# Nanobody mutations against a clostridial uracil phosphoribosyltransferase

The target is uracil phosphoribosyltransferase from Clostridia.

Target sequence: MKSVTVLQHPLAGNCLRTLRNRDTRVEEFRQAMYKLGVLLAVETTKDLRTEMDTVITPLDVEAKCPYVVDSRILLVPILRAGLGFLDSFLDVLPGARVAHIGISRDHVTLEARPYLDSVPGQPSDFDRVFVLDPMLATGNSSTKALEIIVNKGYAPGQIKLICAVAVKQGINQVHGKFPEVGIVTAVIDPKLNEKAYIVPGLGDAGDRLYLF

Starting nanobody, numbered sequentially rather than by an antibody scheme: QVQLQESGGGLVQAGGSLRLSCTTSGFTGRPIVLSWFRQAPGEEREFVGAIVLKARLTYYADSVKGRFTISRDNAKNTFYLQMNSLKTEDTAVYYCAAVQDGEGGSPDGGDLLYWGQGTQVTVSS

Predicted starting complex, target first:
């Protein structure tokens, strides 16, 4: 089942306004990306399974409390831009384990290749995988990252891809190969330009987070 | 024009140590990531470890964590893989890799991944 969730929180608008503004300085850009990441993390985690615990309150009575076992969740930021969401997701899921994927093109073959891949080879340790990739443009790098994860034995149905800005072309590329991967995004923009940038977009998220 | 050259491979007994070097040249700016991969016969290239320079983060594959360390010497344009407590399953050709930042800070320049030629490491029991 092809799932796309667009965040409906009005404060996402405030974050996106700051991210899109070309005059936003790097400190403010980082803060807006962090805040948007918190909203996305809350949306992404709405369907997590809970277990029950019983605690004693300061009134000396029992309270039955559903809770999430977050140590079985893997966060996978796609470098560099995915780091802009990582702290947000860790604030919501403090027990989550983190692995990183970095993808670039080989200078000879021009094929997408990982330059960094710390995804664990033990998929049975995890119930859910949240891939953090703020810009879903053509879908080529996101699809390669998902391929890497699935080839290690993770089921596509346990994976969600989390974006700030996506376009339909990138969504269709991902779902064409991995229809069971859930996509959560703050906004869907209408198109890519001739250089494969999202329009109106926000520019290059990696550069805006880390270029000085 | 970008070149990476590994050195320091060889034969070593299990439990021993070996230090690989990778000398980089021809970069127009500073590389943004320095990585090590390895490939055993009949297997795909496997990530070993990386340093992401601007984020100041280091990463290691689970199979080498605690035993291998990446370091660098900016003055010599060289980075290293220190391999301790070597096991026979560490036998492989080791490749260094680097990602070059796009030229002129342009998003259109694109980051490219460059590979070295590889150096053989053989761990005997």
């Amino acid at each position: 089942m092809k799932s796309v969730t667009v965040l409906q929180h009005p404060l996402a608008g405030n974050c996106l306004r700051t991210l899109r503004n070309r005059d936003t300085r790097v400190e403010e850009f980082r803060q807006a990306m962090y805040k948007l990441g918190v909203l996305l993390a809350v949306e992404t985690t709405k369907d997590l399974r809970t277990e029950m615990d019983t605690v004693i309150t300061p009134l000396d009575v029992e309270a039955k409390c559903p809770y999430v076992v977050d140590s079985r969740i893997l966060l996978v930021p796609i470098l560099r831009a995915g780091l802009g969401f990582l702290d947000s997701f860790l604030d919501v899921l403090p027990g989550a384990r983190v692995a990183h994927i970095g993808i670039s093109r080989d200078h000879v073959t021009l094929e997408a290749r990982p330059y960094l891949d710390s995804v664990p080879g033990q998929p049975s340790d995890f119930d859910r995988v949240f891939v953090l990739d703020p810009m879903l443009a053509t879908g080529n790098s996101s699809t390669k990252a998902l391929e890497i994860i699935v080839n290690k034995g993770y089921a596509p149905g346990q994976i969600k891809l989390i974006c700030a800005v996506a376009v339909k072309q990138g969504i269709n590329q991902v779902h064409g190969k991995f229809p069971e991967v859930g996509i959560v995004t703050a906004v869907i923009d209408p198109k890519l330009n001739e250089k494969a940038y999202i329009v109106p977009g926000l520019g290059d998220a990696g550069d805006r987070l880390y270029l000085f | 024009q970008v070149q990476l050259q590994e050195s320091g491979g060889g034969l070593v007994q299990a439990g021993g140590s070996l230090r690989l070097s990778c000398t980089t040249s021809g970069f127009t700016g500073r590389p943004i990531v320095l990585s090590w991969f390895r490939q055993a016969p009949g297997e795909e290239r496997e990530f070993v470890g990386a340093i992401v320079l601007k984020a100041r983060l280091t990463y290691y594959a689970d199979s080498v964590k605690g035993r291998f360390t990446i370091s660098r010497d900016n003055a010599k344009n060289t980075f290293y893989l220190q391999m301790n407590s070597l096991k026979t399953e560490d036998t492989a050709v080791y490749y260094c890799a680097a990602v070059q930042d796009g030229e002129g800070g342009s998003p259109d320049g694109g980051d490219l991944l460059y590979w070295g030629q590889g150096t053989q490491v053989t761990v005997s029991s």

All structures and binding effects here are computed predictions, so experiments could tell a different story.

## 1. L113F

Q: What happens when L113F puts an aromatic ring into the binder's CDR3 loop?

A: The mutant ranks far lower than the start. Binder L113 hydrogen-bonds through its backbone to target R105 and H107 and rests against target Y115. With phenylalanine, no reliable complex is predicted, perhaps because the ring fits this stretch poorly.

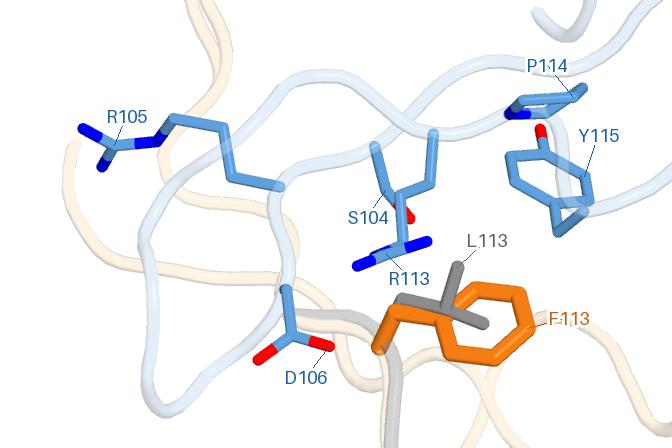
L113F beside target R105, R113 and Y115, with the old side chain gray, the new one orange and target residues blue. The close-ups each come from a single predicted structure, whose polar contacts are dashed; the discussion ignores those that don't recur across predictions.

## 2. Y114S

Q: Next door, how does the smaller side chain of Y114S fare?

A: It brings a large predicted loss. The binder's tyrosine lies against target H107, and the serine mutant cannot be placed with confidence. Serine keeps a hydroxyl but probably offers histidine too little surface.

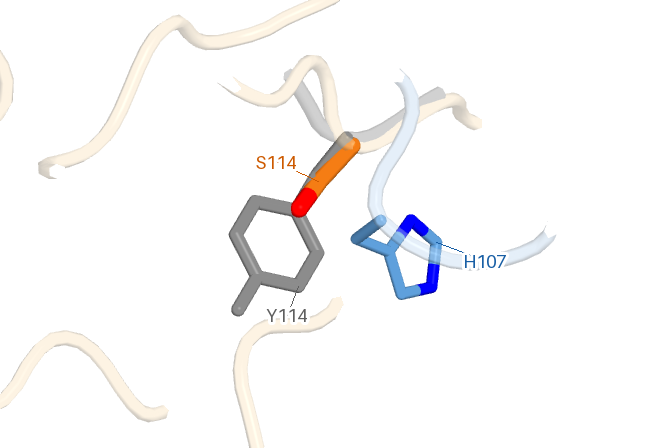
Y114S near target H107, with the mutant laid onto the earlier design's pose.

## 3. D108N

Q: What does removing a CDR3 charge with D108N do?

A: The ranking stays about level, so D108 remains. The aspartate has no consistent partner in this design, whereas asparagine hydrogen-bonds to target S141. Binder F47 meanwhile loses contact with target S118. A new hydrogen bond need not bring a net gain.

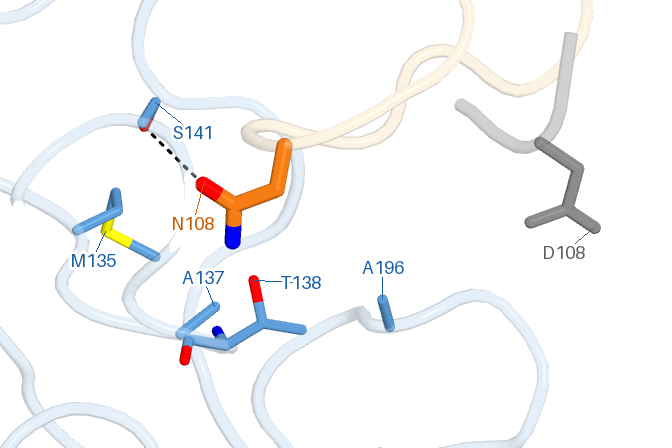
D108N near target T138 and S141, with the old binder laid onto the new pose.

## 4. Y114I

Q: How does Y114I, a branched hydrocarbon in place of the ring, compare?

A: It comes out behind in the prediction. No dependable binding arrangement emerges, so whether isoleucine reaches target H107 is unknown. The loss is milder than with serine, suggesting that hydrophobic bulk partly substitutes for tyrosine.

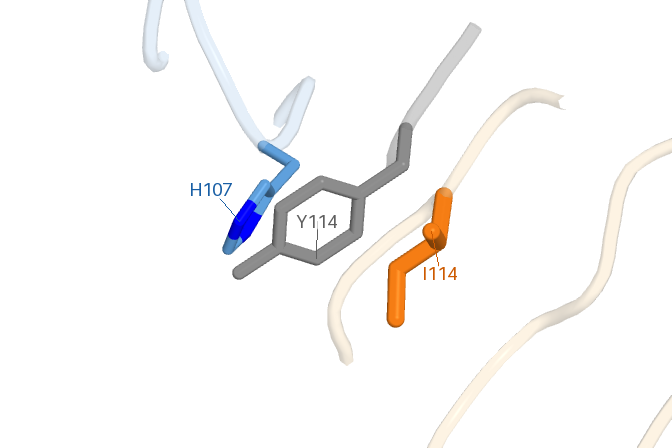
Y114I beside target H107.

## 5. S35M

Q: In CDR1, what follows from lengthening a side chain with S35M?

A: This mutant falls far behind in the prediction. Binder S35 hydrogen-bonds to the backbone of target Y115. Methionine lacks the hydroxyl and needs more room, and either could explain why its complex is uncertain.

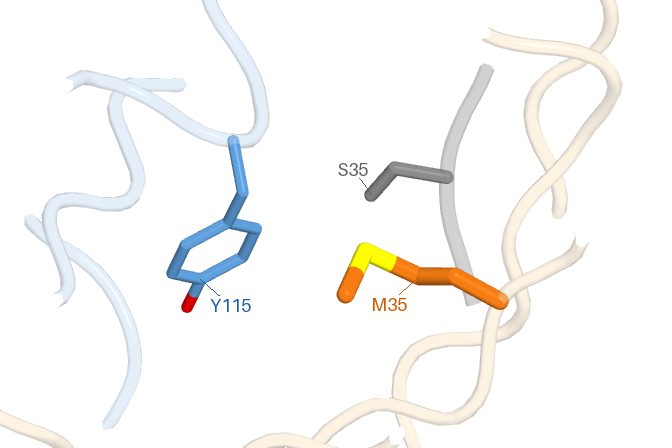
S35M beside target Y115.

## 6. V33F and L113T

Q: What if V33F in CDR1 is paired with L113T in CDR3?

A: Together they rank much lower. Both original side chains touch target Y115, and the mutant has no well-defined placement. Disturbed packing around that tyrosine is plausible, but neither mutation can be blamed alone.

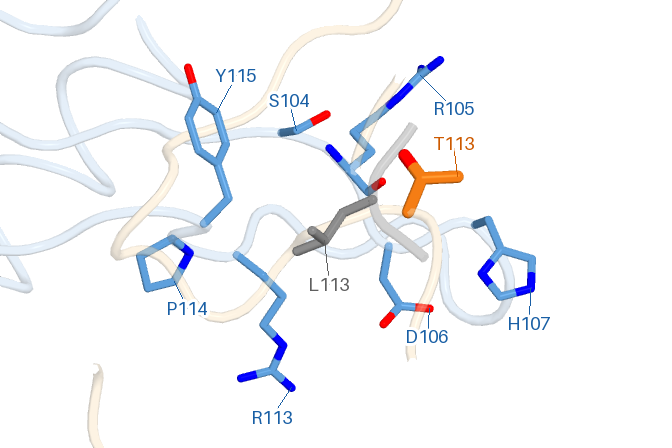
L113T near target R105, H107 and Y115, with the mutant laid onto the earlier design's pose.

## 7. V33A

Q: And if position 33 shrinks instead, through V33A?

A: The result is a predicted gain, and this becomes the best design so far. Alanine still meets target Y115, possibly leaving the ring more room than valine does. Elsewhere, binder F47 loses target S118, and binder D101 approaches the similarly charged target D207. Neither shift explains the gain.

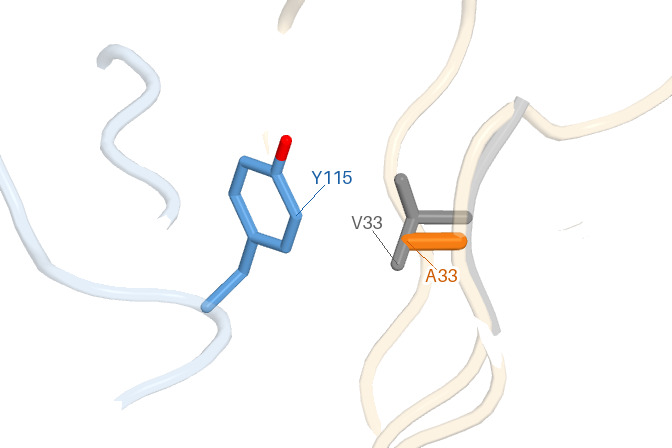
V33A beside target Y115.

## 8. K54N and A55I

Q: With A33 in place, what do K54N and A55I do in CDR2?

A: The pair ranks higher, and both are carried forward. Binder N54 keeps lysine's contact with target F212. Where A55 only grazes target L83, I55 settles against Y210 in a target helix. Binder Y59 gains contact with target L79 but loses a hydrogen bond to target H100. Binder D101 moves away from target D207, and binder L113 from target Y115.

Better hydrophobic packing and less charge repulsion may both help, though the two mutations' contributions cannot be separated.

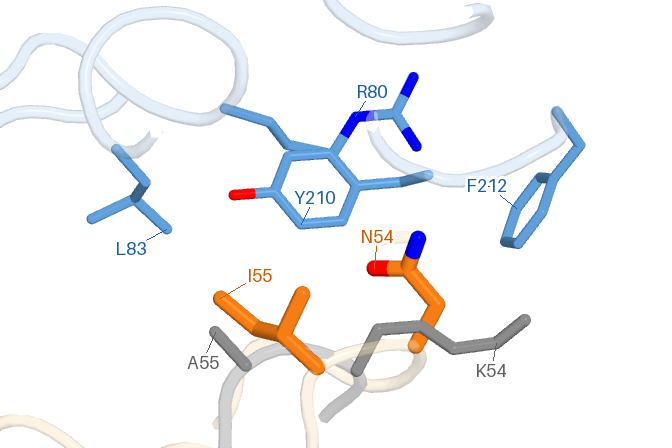
K54N and A55I among target R80, L83, Y210 and F212.

## 9. V99I

Q: How does one extra carbon, from V99I in CDR3, affect the design?

A: The predicted loss is large. Both side chains touch target S104 and Y115, while binder Y59 loses target L79. Crowding is possible, but the contacts do not explain so steep a drop.

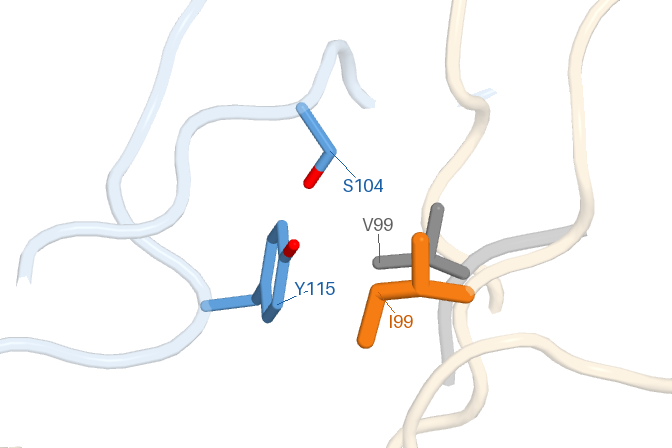
V99I beside target S104 and Y115.

## 10. D108I

Q: What comes of making position 108 hydrophobic with D108I?

A: It ranks far below the best design so far. In that design, binder D108 now sits against target T138 and hydrogen-bonds to it. Isoleucine's side chain cannot make that bond, and the mutant's placement is unreliable. Since asparagine is tolerated in the starting design, polarity may matter more than charge.

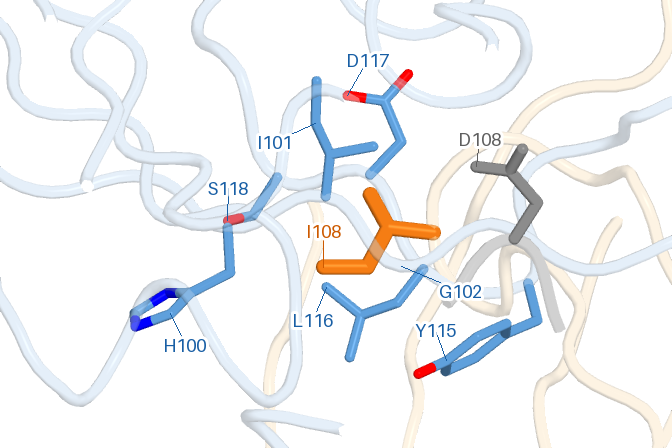
D108I with target H100, Y115 and L116, the mutant laid onto the earlier design's pose.

## 11. P31I and S106G

Q: Where do P31I in CDR1 and S106G in CDR3 leave the ranking?

A: It is essentially unchanged, and neither is kept. Binder position 31 has no lasting target contact either way. Binder S106 brushes target K195 and Y197, whereas glycine's backbone hydrogen-bonds to Y197. Binder Y59 loses target L79, perhaps offsetting that bond.

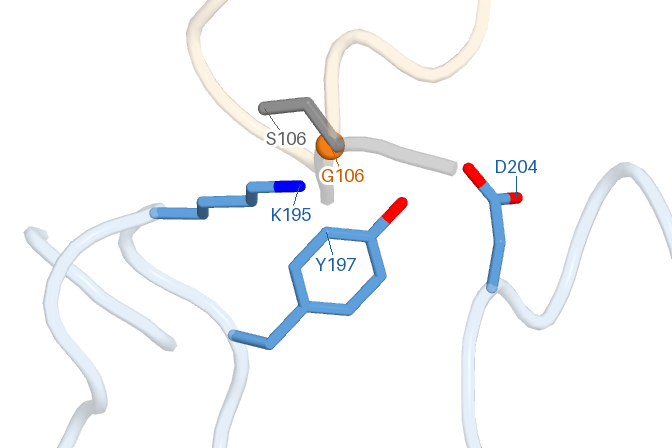
S106G in the double mutant, near target K195, Y197 and D204.

## 12. S106G

Q: What does S106G do alone?

A: It comes out roughly even and is set aside. Like serine, glycine only skims target K195 and Y197, and binder G105 loses its backbone hydrogen bond to Y197. The serine side chain appears to contribute little.

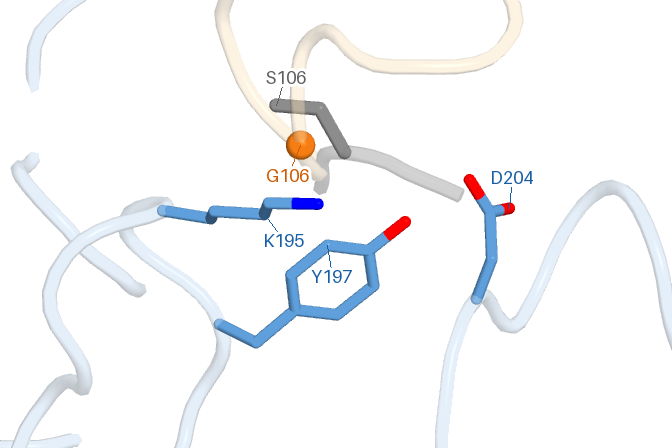
S106G near target K195, Y197 and D204.

## 13. S106L and D111E

Q: How do two longer CDR3 side chains, from S106L and D111E, compare?

A: The prediction is a near tie, so neither is adopted. Binder L106 finds no steady partner. Binder E111 preserves aspartate's main-chain hydrogen bond with target R105, which uses neither side chain. Binder Y59, P107 and D108 lose packing against target L79, A196 and T138, respectively, without an evident net cost.

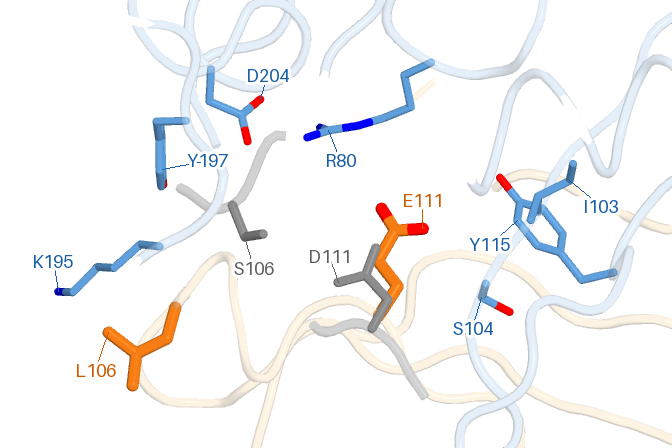
D111E and S106L with target S104, Y115, K195 and Y197.

## 14. L113Y

Q: What does tyrosine do at position 113, in L113Y?

A: It comes out far behind in the prediction. The backbone hydrogen bonds to target R105 and H107 persist, and the ring adds contact with target R113 and Y115, so the contacts do not explain the loss. Taken with L113F, it suggests that an aromatic ring is awkward here.

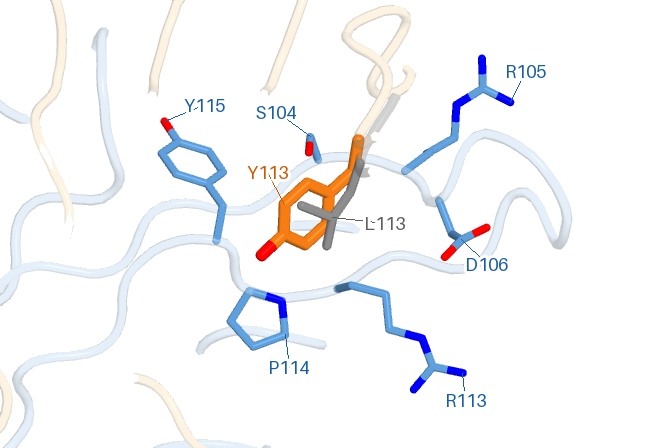
L113Y near target R105, R113 and Y115.

## 15. S106M and Y114L

Q: What happens when S106M accompanies Y114L in CDR3?

A: The mutant ranks lower. Binder M106 lightly touches target R105, Y197 and D204, and binder L114 still meets target H107. Binder I55 gains target L83, while binder D108 loses packing against target T138. Binder L113 regains target Y115 but gives up part of its hydrogen bonding to H107.

Other mutations at these positions make Y114L the likelier cause, although it is not tested alone.

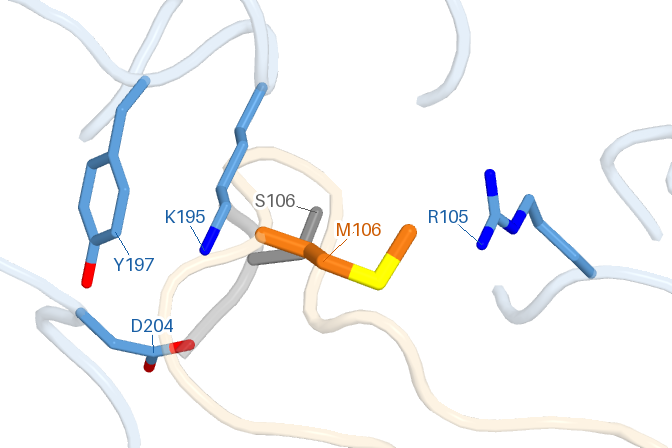
S106M near target R105, K195, Y197 and D204.

## 16. L57S

Q: In CDR2, what is the effect of a small polar residue, with L57S?

A: It comes out ahead in the prediction and is kept. Binder L57 touches target L83 in the starting design, but by now neither leucine nor serine holds a steady contact. The contacts leave the gain unexplained, though serine may better suit an exposed position.

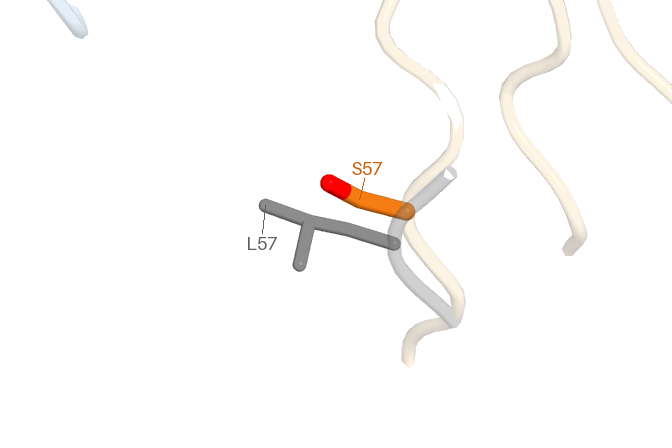
L57S, with no target residue close enough to be drawn.

## What the target favors

The best design overall carries V33A, K54N, A55I and L57S. It ranks far higher than the start, and its interface is predicted with confidence.

Final sequence: QVQLQESGGGLVQAGGSLRLSCTTSGFTGRPIALSWFRQAPGEEREFVGAIVLNIRSTYYADSVKGRFTISRDNAKNTFYLQMNSLKTEDTAVYYCAAVQDGEGGSPDGGDLLYWGQGTQVTVSS

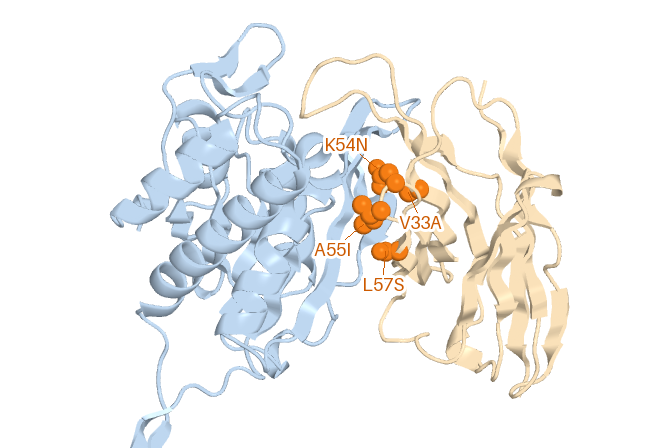
The final complex, with the target pale blue, the binder pale orange and side chains that differ from the start as orange spheres.

The predictions favor a close fit around the target strand bearing Y115 and L116. Binder A33, F37 and V99 surround the tyrosine, while the small, polar S35 bonds to its backbone. Binder F47, A50 and Y59 offer nonpolar surface to the leucine. Alanine is preferred to valine at 33, and valine to isoleucine at 99.

Along target R105 to H107, they favor backbone pairing through binder D111 and L113, supported by L112 packing and a W115 hydrogen bond to target D106. Of the residues tried, leucine does best at 113 and tyrosine at 114. Binder P107 rests on target Y197, and binder position 108 suits a polar side chain near target T138.

In CDR2, the favored combination is N54 against target R80 and F212, hydrophobic I55 against target Y210, and serine at 57. Binder R30 in CDR1 also meets target F212.

Binder position 106 appears tolerant. The predictions argue against methionine at 35, extra bulk at 99, isoleucine at 108, aromatic rings at 113 and removing the ring at 114.